# Design review: an antibody Fv against a UPF0033 domain-containing protein

The starting design is an antibody Fv that sits mainly on a helical face of its target, a UPF0033 domain-containing protein. All structures and binding outcomes here are computed predictions, with no experiment behind them.

Target sequence: MSPIEISCIGETCITEHIVKFRNAYNKAKPGEIFILVGDNELGKKEILKAAEFMGIEIVEIKDSNNQWTIKFRKG

Starting design: VH: EVQLQQSGAELVRAGSSVKMSCKASGYTFTDYEMNWVKQRPGQGLEWIGYIDARNGNAKYNEKFKGKTTLTVDKSSSTAYMQLRSLTSEDSAVYFCARLRIYHYFLWFDYWGQGTTLTVSS VL: DIQMTQTTSSLSASLGDRVTISCRASQDIYRNVNWYQQKPDGTVSLLIYYTSRLYSGVPSRFSGSGSGTDYSLTISNLEQEDIATYFCQQQYQVLATFGGGTKLEIK

Backbone model:
């Protein structure tokens, strides 16, 4: 079963980044991996701040080709 | 001190356009989105849209597409809302409100005092 | 769109009372509910965010609760300054929607 993956590619609205993060988190079941992909660095920073504040586990961060991929686990 | 100072009351004729302002002070204008909210007399609040003060990109409630244009002037820390093709249904108090992103949470933390628009026939 | 419904449009209570204002969402909003107060002069301010978190400077007699589609605001020990209209608002989406408001009067 593939993990939930949500794209923020081309998204310039920082608020939309947080909303997409929250939606992916809320739809994931406990223990599941969910993934966000994007290309906006400020959006990335705000997502990481939100995850840290809420104690949401960051499994992996990859940066390649002006894109980032963040893998989370819902505890 | 964060303040959002809105322009004064407007009395305009149906079919015309109006542009109202929201001047922000006490914070870095480009760090926040400015939102606009409509309140008709004795009724609830209806979200119109927002504009990202950093890049000027706006997003609208579908009900207000074609009616509303949101703009910003970064040099004066002022947001603007233009309403066109006015009808009596546009008579309302209009608020600007700052959206705060606080980690995981989102809310409207500061509101302008409102601009009353009266559309006469 | 996510609709927010406050079925009680007005409410009358006495000083010192406890009142509860209800709000229902048309779908699960995962506790992304904020509560606002609008004073008679039109001034709007935040009371509660994320269902139950008290905004800075707001008196502790205000509290919020709920989950899923059902949320409420409770005001204990009503004071004269609590004469206002109270709105729930969802921020699960960027497209914010508000309840119709509940006007509180003190008899």
């Amino acid at each position: 079963m593939s993990p939930i993956e949500i794209s923020c590619i081309g998204e310039t609205c920082i608020t939309e980044h947080i909303v997409k993060f929250r939606n992916a988190y809320n739809k994931a079941k406990p223990g599941e991996i969910f993934i966000l992909v994007g290309d906006n660095e400020l959006g990335k920073k705000e997502i990481l701040k939100a995850a840290e504040f809420m104690g949401i586990e960051i499994v992996e961060i990859k940066d390649s080709n002006n894109q980032w991929t963040i893998k989370f686990r819902k505890g | 001190e964060v303040q959002l100072q809105q322009s004064g009351a407007e009395l305009v004729r149906a079919g015309s356009s109006v542009k109202m302002s929201c001047k922000a002070s006490g914070y870095t204008f480009t760090d926040y989105e400015m939102n606009w909210v409509k309140q008709r007399p004795g009724q609830g609040l209806e979200w119109i849209g927002y504009i990202d003060a950093r890049n000027g990109n706006a997003k609208y409630n579908e009900k207000f597409k074609g009616k509303t244009t949101l703009t910003v002037d970064k040099s004066s820390s002022t947001a603007y809302m233009q309403l066109r093709s006015l009808t009596s249904e546009d008579s309302a108090v209009y608020f600007c409100a700052r959206l705060r992103i606080y980690h995981y949470f989102l809310w409207f933390d500061y509101w302008g005092q409102g601009t009353t628009l009266t559309v006469s026939s | 769109d996510i609709q927010m419904t406050q079925t009680t449009s007005s409410l009358s209570a006495s000083l010192g009372d406890r009142v509860t204002i209800s709000c229902r969402a048309s779908q699960d909003i995962y506790r992304n509910v904020n509560w606002y107060q609008q004073k008679p002069d039109g001034t709007v301010s935040l009371l509660i965010y994320y269902t139950s978190r008290l905004y800075s400077g707001v008196p502790s007699r205000f509290s919020g609760s709920g989950s899923g589609t059902d949320y409420s605001l409770t005001i204990s020990n009503l004071e004269q300054e609590d004469i206002a209209t109270y709105f729930c608002q969802q921020q699960y989406q960027v497209l914010a929607t508000f309840g119709g408001g509940t006007k509180l009067e003190i008899k």

HC and LC mark the binder's heavy and light chains, and residues without either label belong to the target. Numbering runs sequentially along each chain.

HC Glu33 hydrogen-bonds to Thr15, which is also surrounded by HC Leu99, HC Ile101, HC Leu106 and LC Val94. CDR-H2 meets Thr12, Cys13 and Glu16, while the tip of CDR-H3 reaches Phe53 and Met54. The light chain lines Arg22, Asn23 and Asn26. Each step starts from the running best, initially this design.

## The light-chain edge at Asn23 and Asn26

Step 1 changes LC Tyr30 to Lys and LC Tyr92 to Phe. The first tyrosine rests against Asn26, and the second hydrogen-bonds to Asn23. Judged against the running best, the pair diminishes predicted binding. LC Lys30 still meets Asn26, but LC Phe92 only grazes the helix. Either the looser contact or the added positive charge could be responsible.

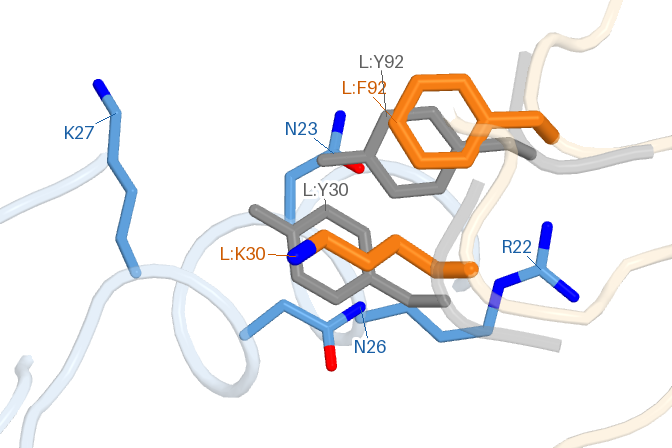
LC Tyr92 to Phe and LC Tyr30 to Lys near Arg22, Asn23, Asn26 and Lys27, with old side chains gray, new ones orange and target residues blue. Throughout, dashed lines are the polar contacts of just the one model drawn; some don't hold up in repeat predictions, and the text doesn't count them.

## Around Thr15 and out to Phe53

Step 2 changes HC Asn57 to Asp and HC Leu106 to Tyr, at positions touching Thr12 and Thr15 respectively. With these replacements, the binder is predicted to grip far worse. HC Asp57 keeps the hydrogen bond to Thr12, and HC Tyr106 adds contacts with Val19 and Arg22, but HC Ile101 leaves Ile14. The larger ring may displace its loop, though the new charge could also contribute.

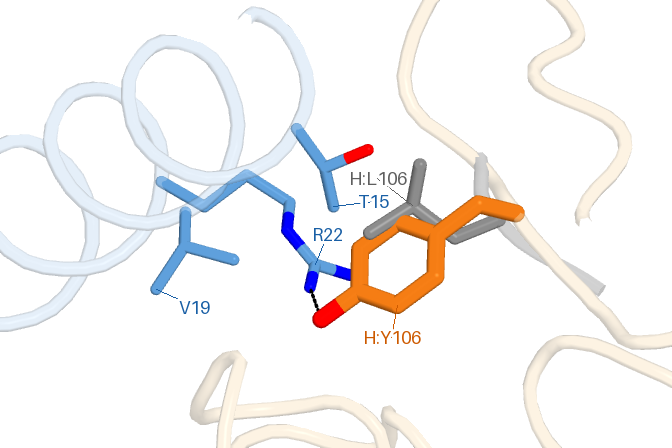
HC Leu106 to Tyr beside Thr15, Val19 and Arg22.

Step 3 changes HC Asn55 to Trp and HC Leu99 to Ile. The asparagine brushes Thr12, and the leucine lies against Thr15. In silico, affinity is on par with the running best, which stays. HC Trp55 settles on Thr12 and HC Ile99 holds Thr15, but the salt bridge from HC Lys59 to Glu16 disappears. Gains and losses plausibly cancel.

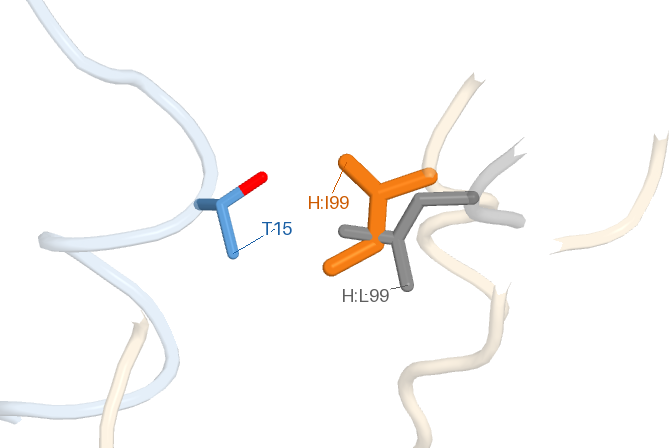
HC Leu99 to Ile beside Thr15.

Step 4 changes HC Asn55 to Trp, HC Phe105 to Tyr and LC Tyr30 to Phe. The originals skim Thr12, contact Phe53 and contact Asn26, respectively. When these are introduced, the modelled complex is much weaker. LC Phe30 retains Asn26, but HC Trp55 finds no stable partner, HC Tyr105 nearly loses Phe53, and HC Tyr104 leaves Phe21. The added hydroxyl may suit this hydrophobic patch poorly, although its effect is not isolated.

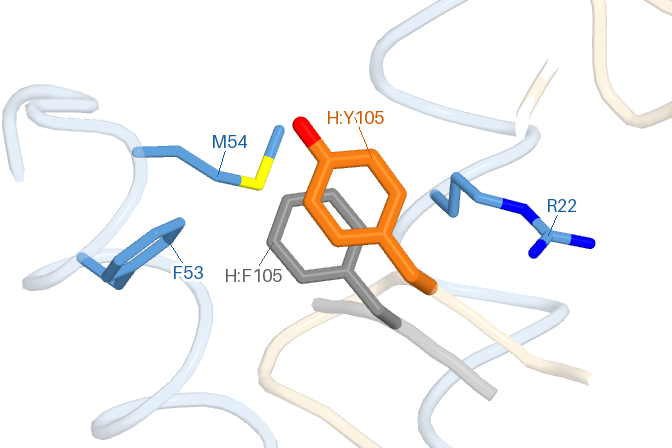
HC Phe105 to Tyr with Arg22, Phe53 and Met54.

Step 5 changes HC Glu33 to Ser and LC Val94 to Gln. The glutamate hydrogen-bonds to Thr15, and the valine nestles among Thr15, Glu16 and Val19. According to the prediction, the binder becomes far worse at holding the target. No reliable pose emerges, so contacts cannot explain the result. Shortening a polar anchor while making a hydrophobic contact polar may undermine the site.

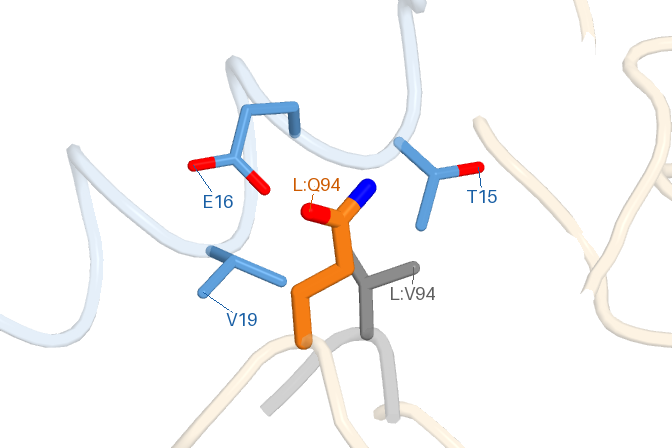
LC Val94 to Gln with Thr15, Glu16 and Val19.

## The Arg22 face and the heavy-chain rim

Step 6 changes HC Asn55 to Ser, LC Asn32 to Tyr and LC Gln91 to Leu. HC Asn55 is marginal, while both light-chain residues hydrogen-bond to Arg22, the glutamine through a backbone bond. Against the running best, the trio confers improved predicted binding, and all three carry forward. LC Tyr32 lies along Arg22 and Asn26 and hydrogen-bonds to the latter. LC Leu91 keeps the backbone bond, and HC Ser55 has no lasting contact. A ring offering both surface and a polar tip is a plausible reason, but credit belongs to the set.

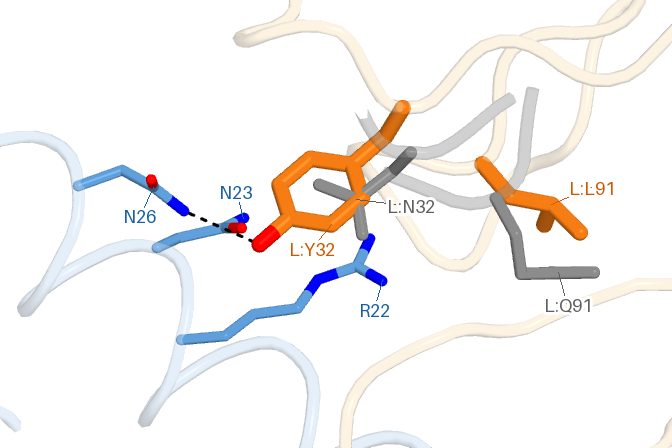
LC Asn32 to Tyr and LC Gln91 to Leu beside Arg22, Asn23 and Asn26.

Step 7 changes HC Asn57 to Gln and HC His103 to Asp. The asparagine hydrogen-bonds to Thr12, and the histidine leans on Phe53. With both, the binder is expected to grip worse. HC Gln57 loses the bond, while HC Asp103 stays against Phe53. A carboxylate beside a hydrophobic ring may be costly, since it sheds water without finding a partner.

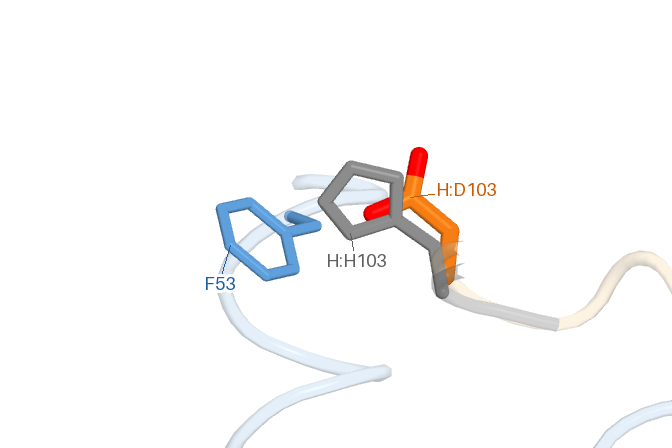
HC His103 to Asp beside Phe53.

Step 8 changes LC Tyr30 to Asn, LC Tyr92 to Asn and LC Val94 to Leu. The tyrosines cover Arg22, Asn23 and Asn26, and the valine meets Thr15, Glu16 and Val19. Computed affinity roughly matches the running best, and nothing carries forward. Both asparagines give up packing, though a backbone bond to Arg22 survives. LC Leu94 keeps the valine's partners, and HC Arg54 gains Leu42. The two rings appear dispensable in this combination.

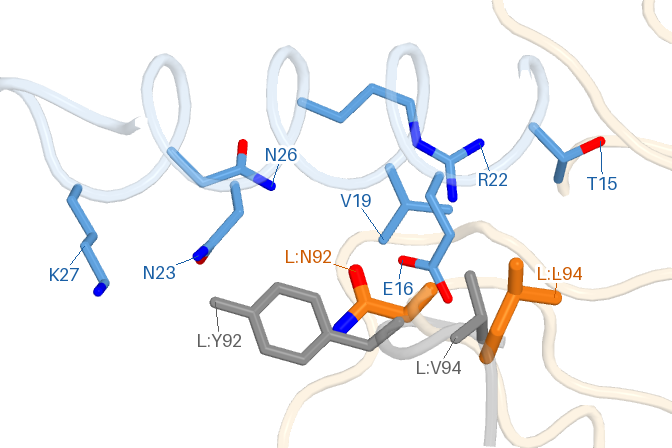
LC Val94 to Leu and LC Tyr92 to Asn along Thr15, Glu16, Val19, Arg22 and Asn23.

Step 9 changes HC Tyr104 to Asn and LC Tyr32 to Trp. Both tyrosines flank Arg22, with the first also reaching Phe53 and Met54 and the second Asn26. Once these are introduced, the predicted complex is weaker. HC Asn104 loses Phe53, and LC Trp32 keeps Arg22 but loses Asn26. Either loss could matter.

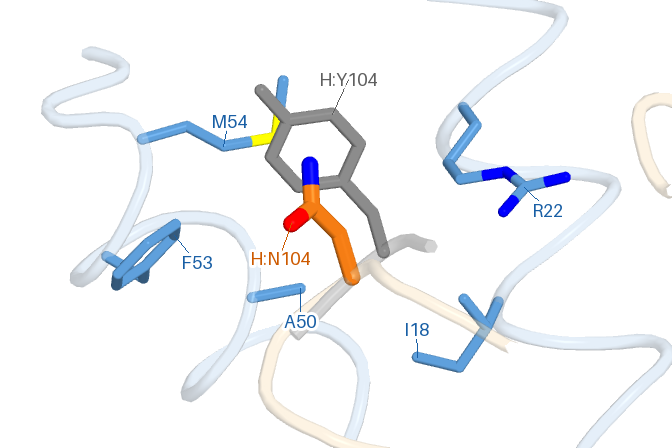
HC Tyr104 to Asn among Ile18, Arg22, Ala50, Phe53 and Met54.

Step 10 changes LC Tyr32 to Arg and LC Leu91 to Ile, both at positions that engage Arg22. The prediction makes this binder much worse at holding the target. Its placement is too uncertain to read contacts from. Repulsion from Arg22 is plausible, as is a β-branched side chain disturbing the backbone bond.

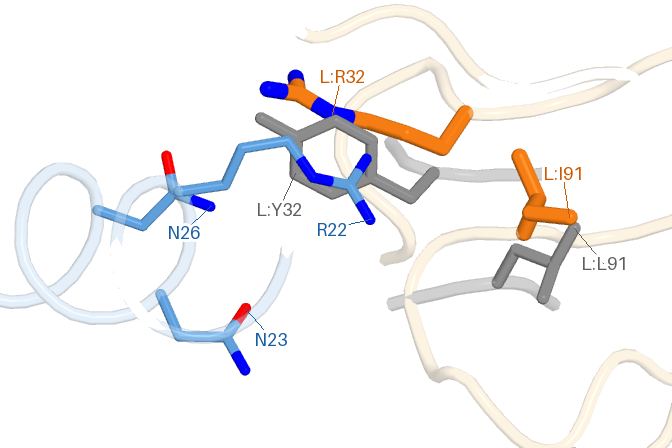
LC Tyr32 to Arg and LC Leu91 to Ile with Arg22, Asn23 and Asn26.

Step 11 changes HC Arg54 to Lys, LC Tyr30 to Pro and LC Tyr32 to Asp. The arginine grazes Leu42, both tyrosines touch Asn26, and LC Tyr32 also covers Arg22. Compared with the running best, predicted binding is diminished. HC Lys54 and LC Pro30 keep their predecessors' contacts, while LC Asp32 forms a salt bridge with Arg22 but leaves Asn26. Charge pairing seems not to replace the ring's packing, though proline may also strain the loop.

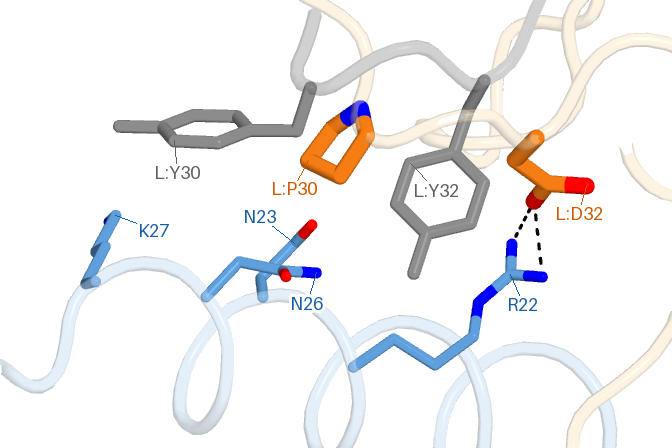
LC Tyr32 to Asp and LC Tyr30 to Pro near Arg22, Asn23, Asn26 and Lys27.

## CDR-H2 and the tip of CDR-H3

Step 12 changes HC Asp52 to Ser and HC His103 to Gly. The aspartate skims Thr12, Cys13 and Ile14, and the histidine rests on Phe53. With this pair, the modelled binder grips better, and both carry forward. Neither new residue makes much contact. However, HC Glu33 now meets Cys13 and bonds to the backbone of Ile14, while HC Tyr104 leaves Phe53 and lies among Phe21, Arg22, Tyr25, Met54 and Ile56. Smaller side chains may let these neighbours settle, and removing a negative charge may also help.

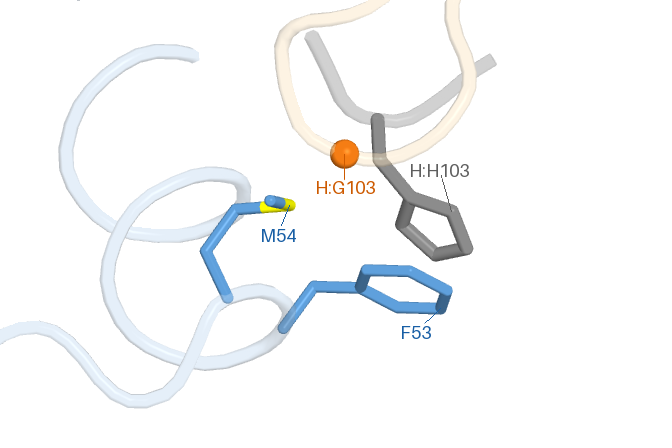
HC His103 to Gly beside Phe53 and Met54.

Step 13 changes HC Tyr104 to His and LC Tyr92 to Asn. The first occupies the site just described, and the second makes backbone bonds with Arg22 and Asn23. In silico, affinity is about level with the running best, which is retained. HC His104 touches Arg22, Phe53 and Met54 and restores a backbone bond to Arg22, perhaps offsetting the faint contacts of LC Asn92.

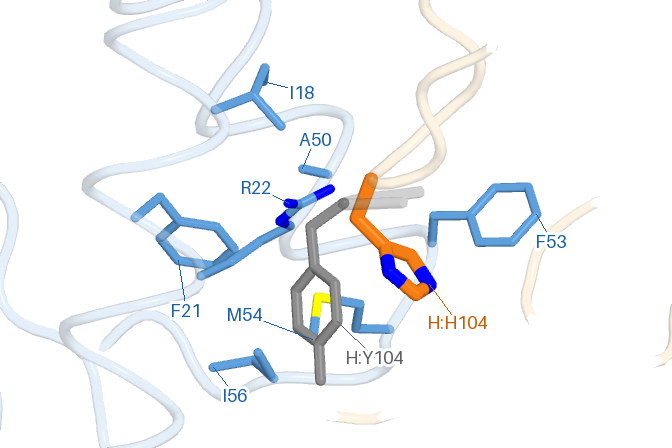
HC Tyr104 to His among Phe21, Arg22, Phe53, Met54 and Ile56.

Step 14 changes HC Asn57 to Gly and LC Arg31 to Asn. The asparagine bonds to Thr12, while the arginine has no regular partner. With these introduced, the predicted complex is essentially no different in strength, and neither is kept. HC Gly57 only brushes Thr12 and Cys13, and LC Asn31 remains unengaged. The Thr12 bond therefore seems to contribute little.

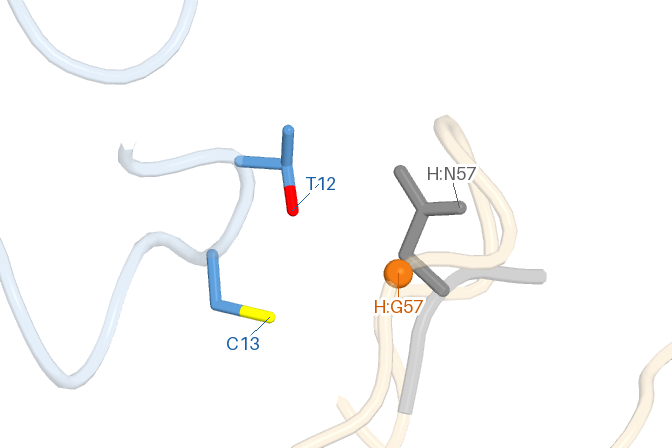
HC Asn57 to Gly beside Thr12 and Cys13.

Step 15 changes HC Tyr50 to Trp, HC Ile101 to Pro and HC Tyr102 to Val. HC Tyr50 covers Cys13 and Thr15 and hydrogen-bonds to Glu16, HC Ile101 meets Ile14 and Ile18, and HC Tyr102 touches Phe53. According to the prediction, the binder holds the target less well. HC Val102 retains Phe53, but HC Trp50 keeps only Thr15 and HC Pro101 only Ile18. Thinner contact at the start of the helix is the likely cost.

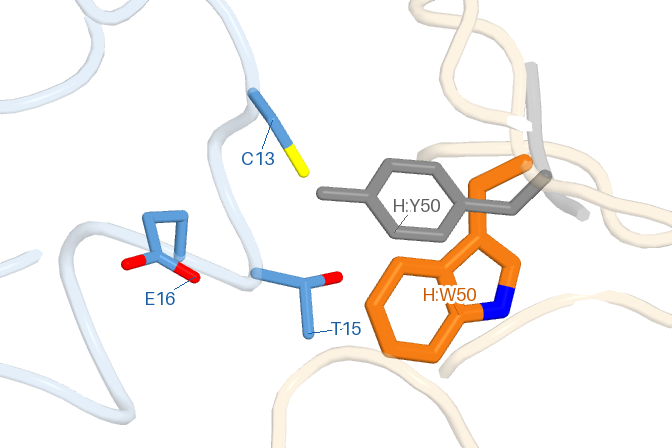
HC Tyr50 to Trp with Cys13, Thr15 and Glu16.

## The whole interface

The overall best is the step 12 design, predicted to bind far better than the start and modelled with confidence. It carries HC Asp52 to Ser, HC Asn55 to Ser, HC His103 to Gly, LC Asn32 to Tyr and LC Gln91 to Leu.

Final design: VH: EVQLQQSGAELVRAGSSVKMSCKASGYTFTDYEMNWVKQRPGQGLEWIGYISARSGNAKYNEKFKGKTTLTVDKSSSTAYMQLRSLTSEDSAVYFCARLRIYGYFLWFDYWGQGTTLTVSS VL: DIQMTQTTSSLSASLGDRVTISCRASQDIYRYVNWYQQKPDGTVSLLIYYTSRLYSGVPSRFSGSGSGTDYSLTISNLEQEDIATYFCQQLYQVLATFGGGTKLEIK

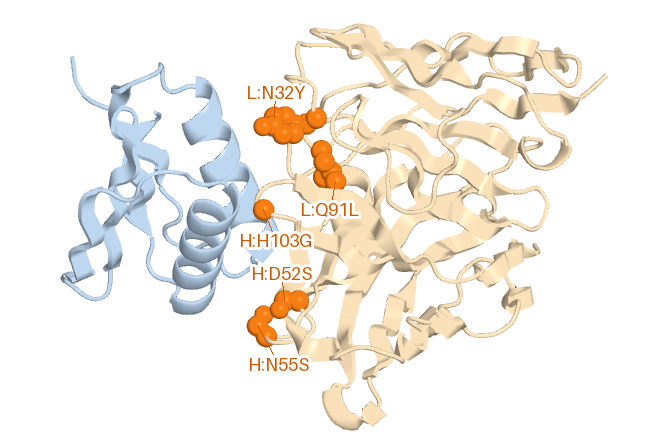
The final complex, with the target pale blue, the binder pale orange and side chains that differ from the start as orange spheres.

## What this target wants

Every step combines replacements, so preferences at single positions are inferences. From Cys13 to Val19, the predictions favor hydrogen bonding by HC Glu33 and HC Tyr50, surrounded by aliphatic side chains at HC 99, HC 101, HC 106 and LC 94. At Arg22 and Asn26, they favor tyrosine at LC 32 alongside leucine at LC 91. Near Phe53 and Met54, they favor a ring at HC 104, either tyrosine or histidine, with phenylalanine at HC 105. Small residues suit HC 52 and HC 103, while HC 57 and LC 92 tolerate some trimming.

The predictions discourage combinations that put charge or tryptophan at LC 32, aspartate at HC 103, or tyrosine at HC 105 or HC 106, as well as shortening HC Glu33 while making LC 94 polar. An added hydrogen bond or salt bridge alone does not ensure better predicted binding.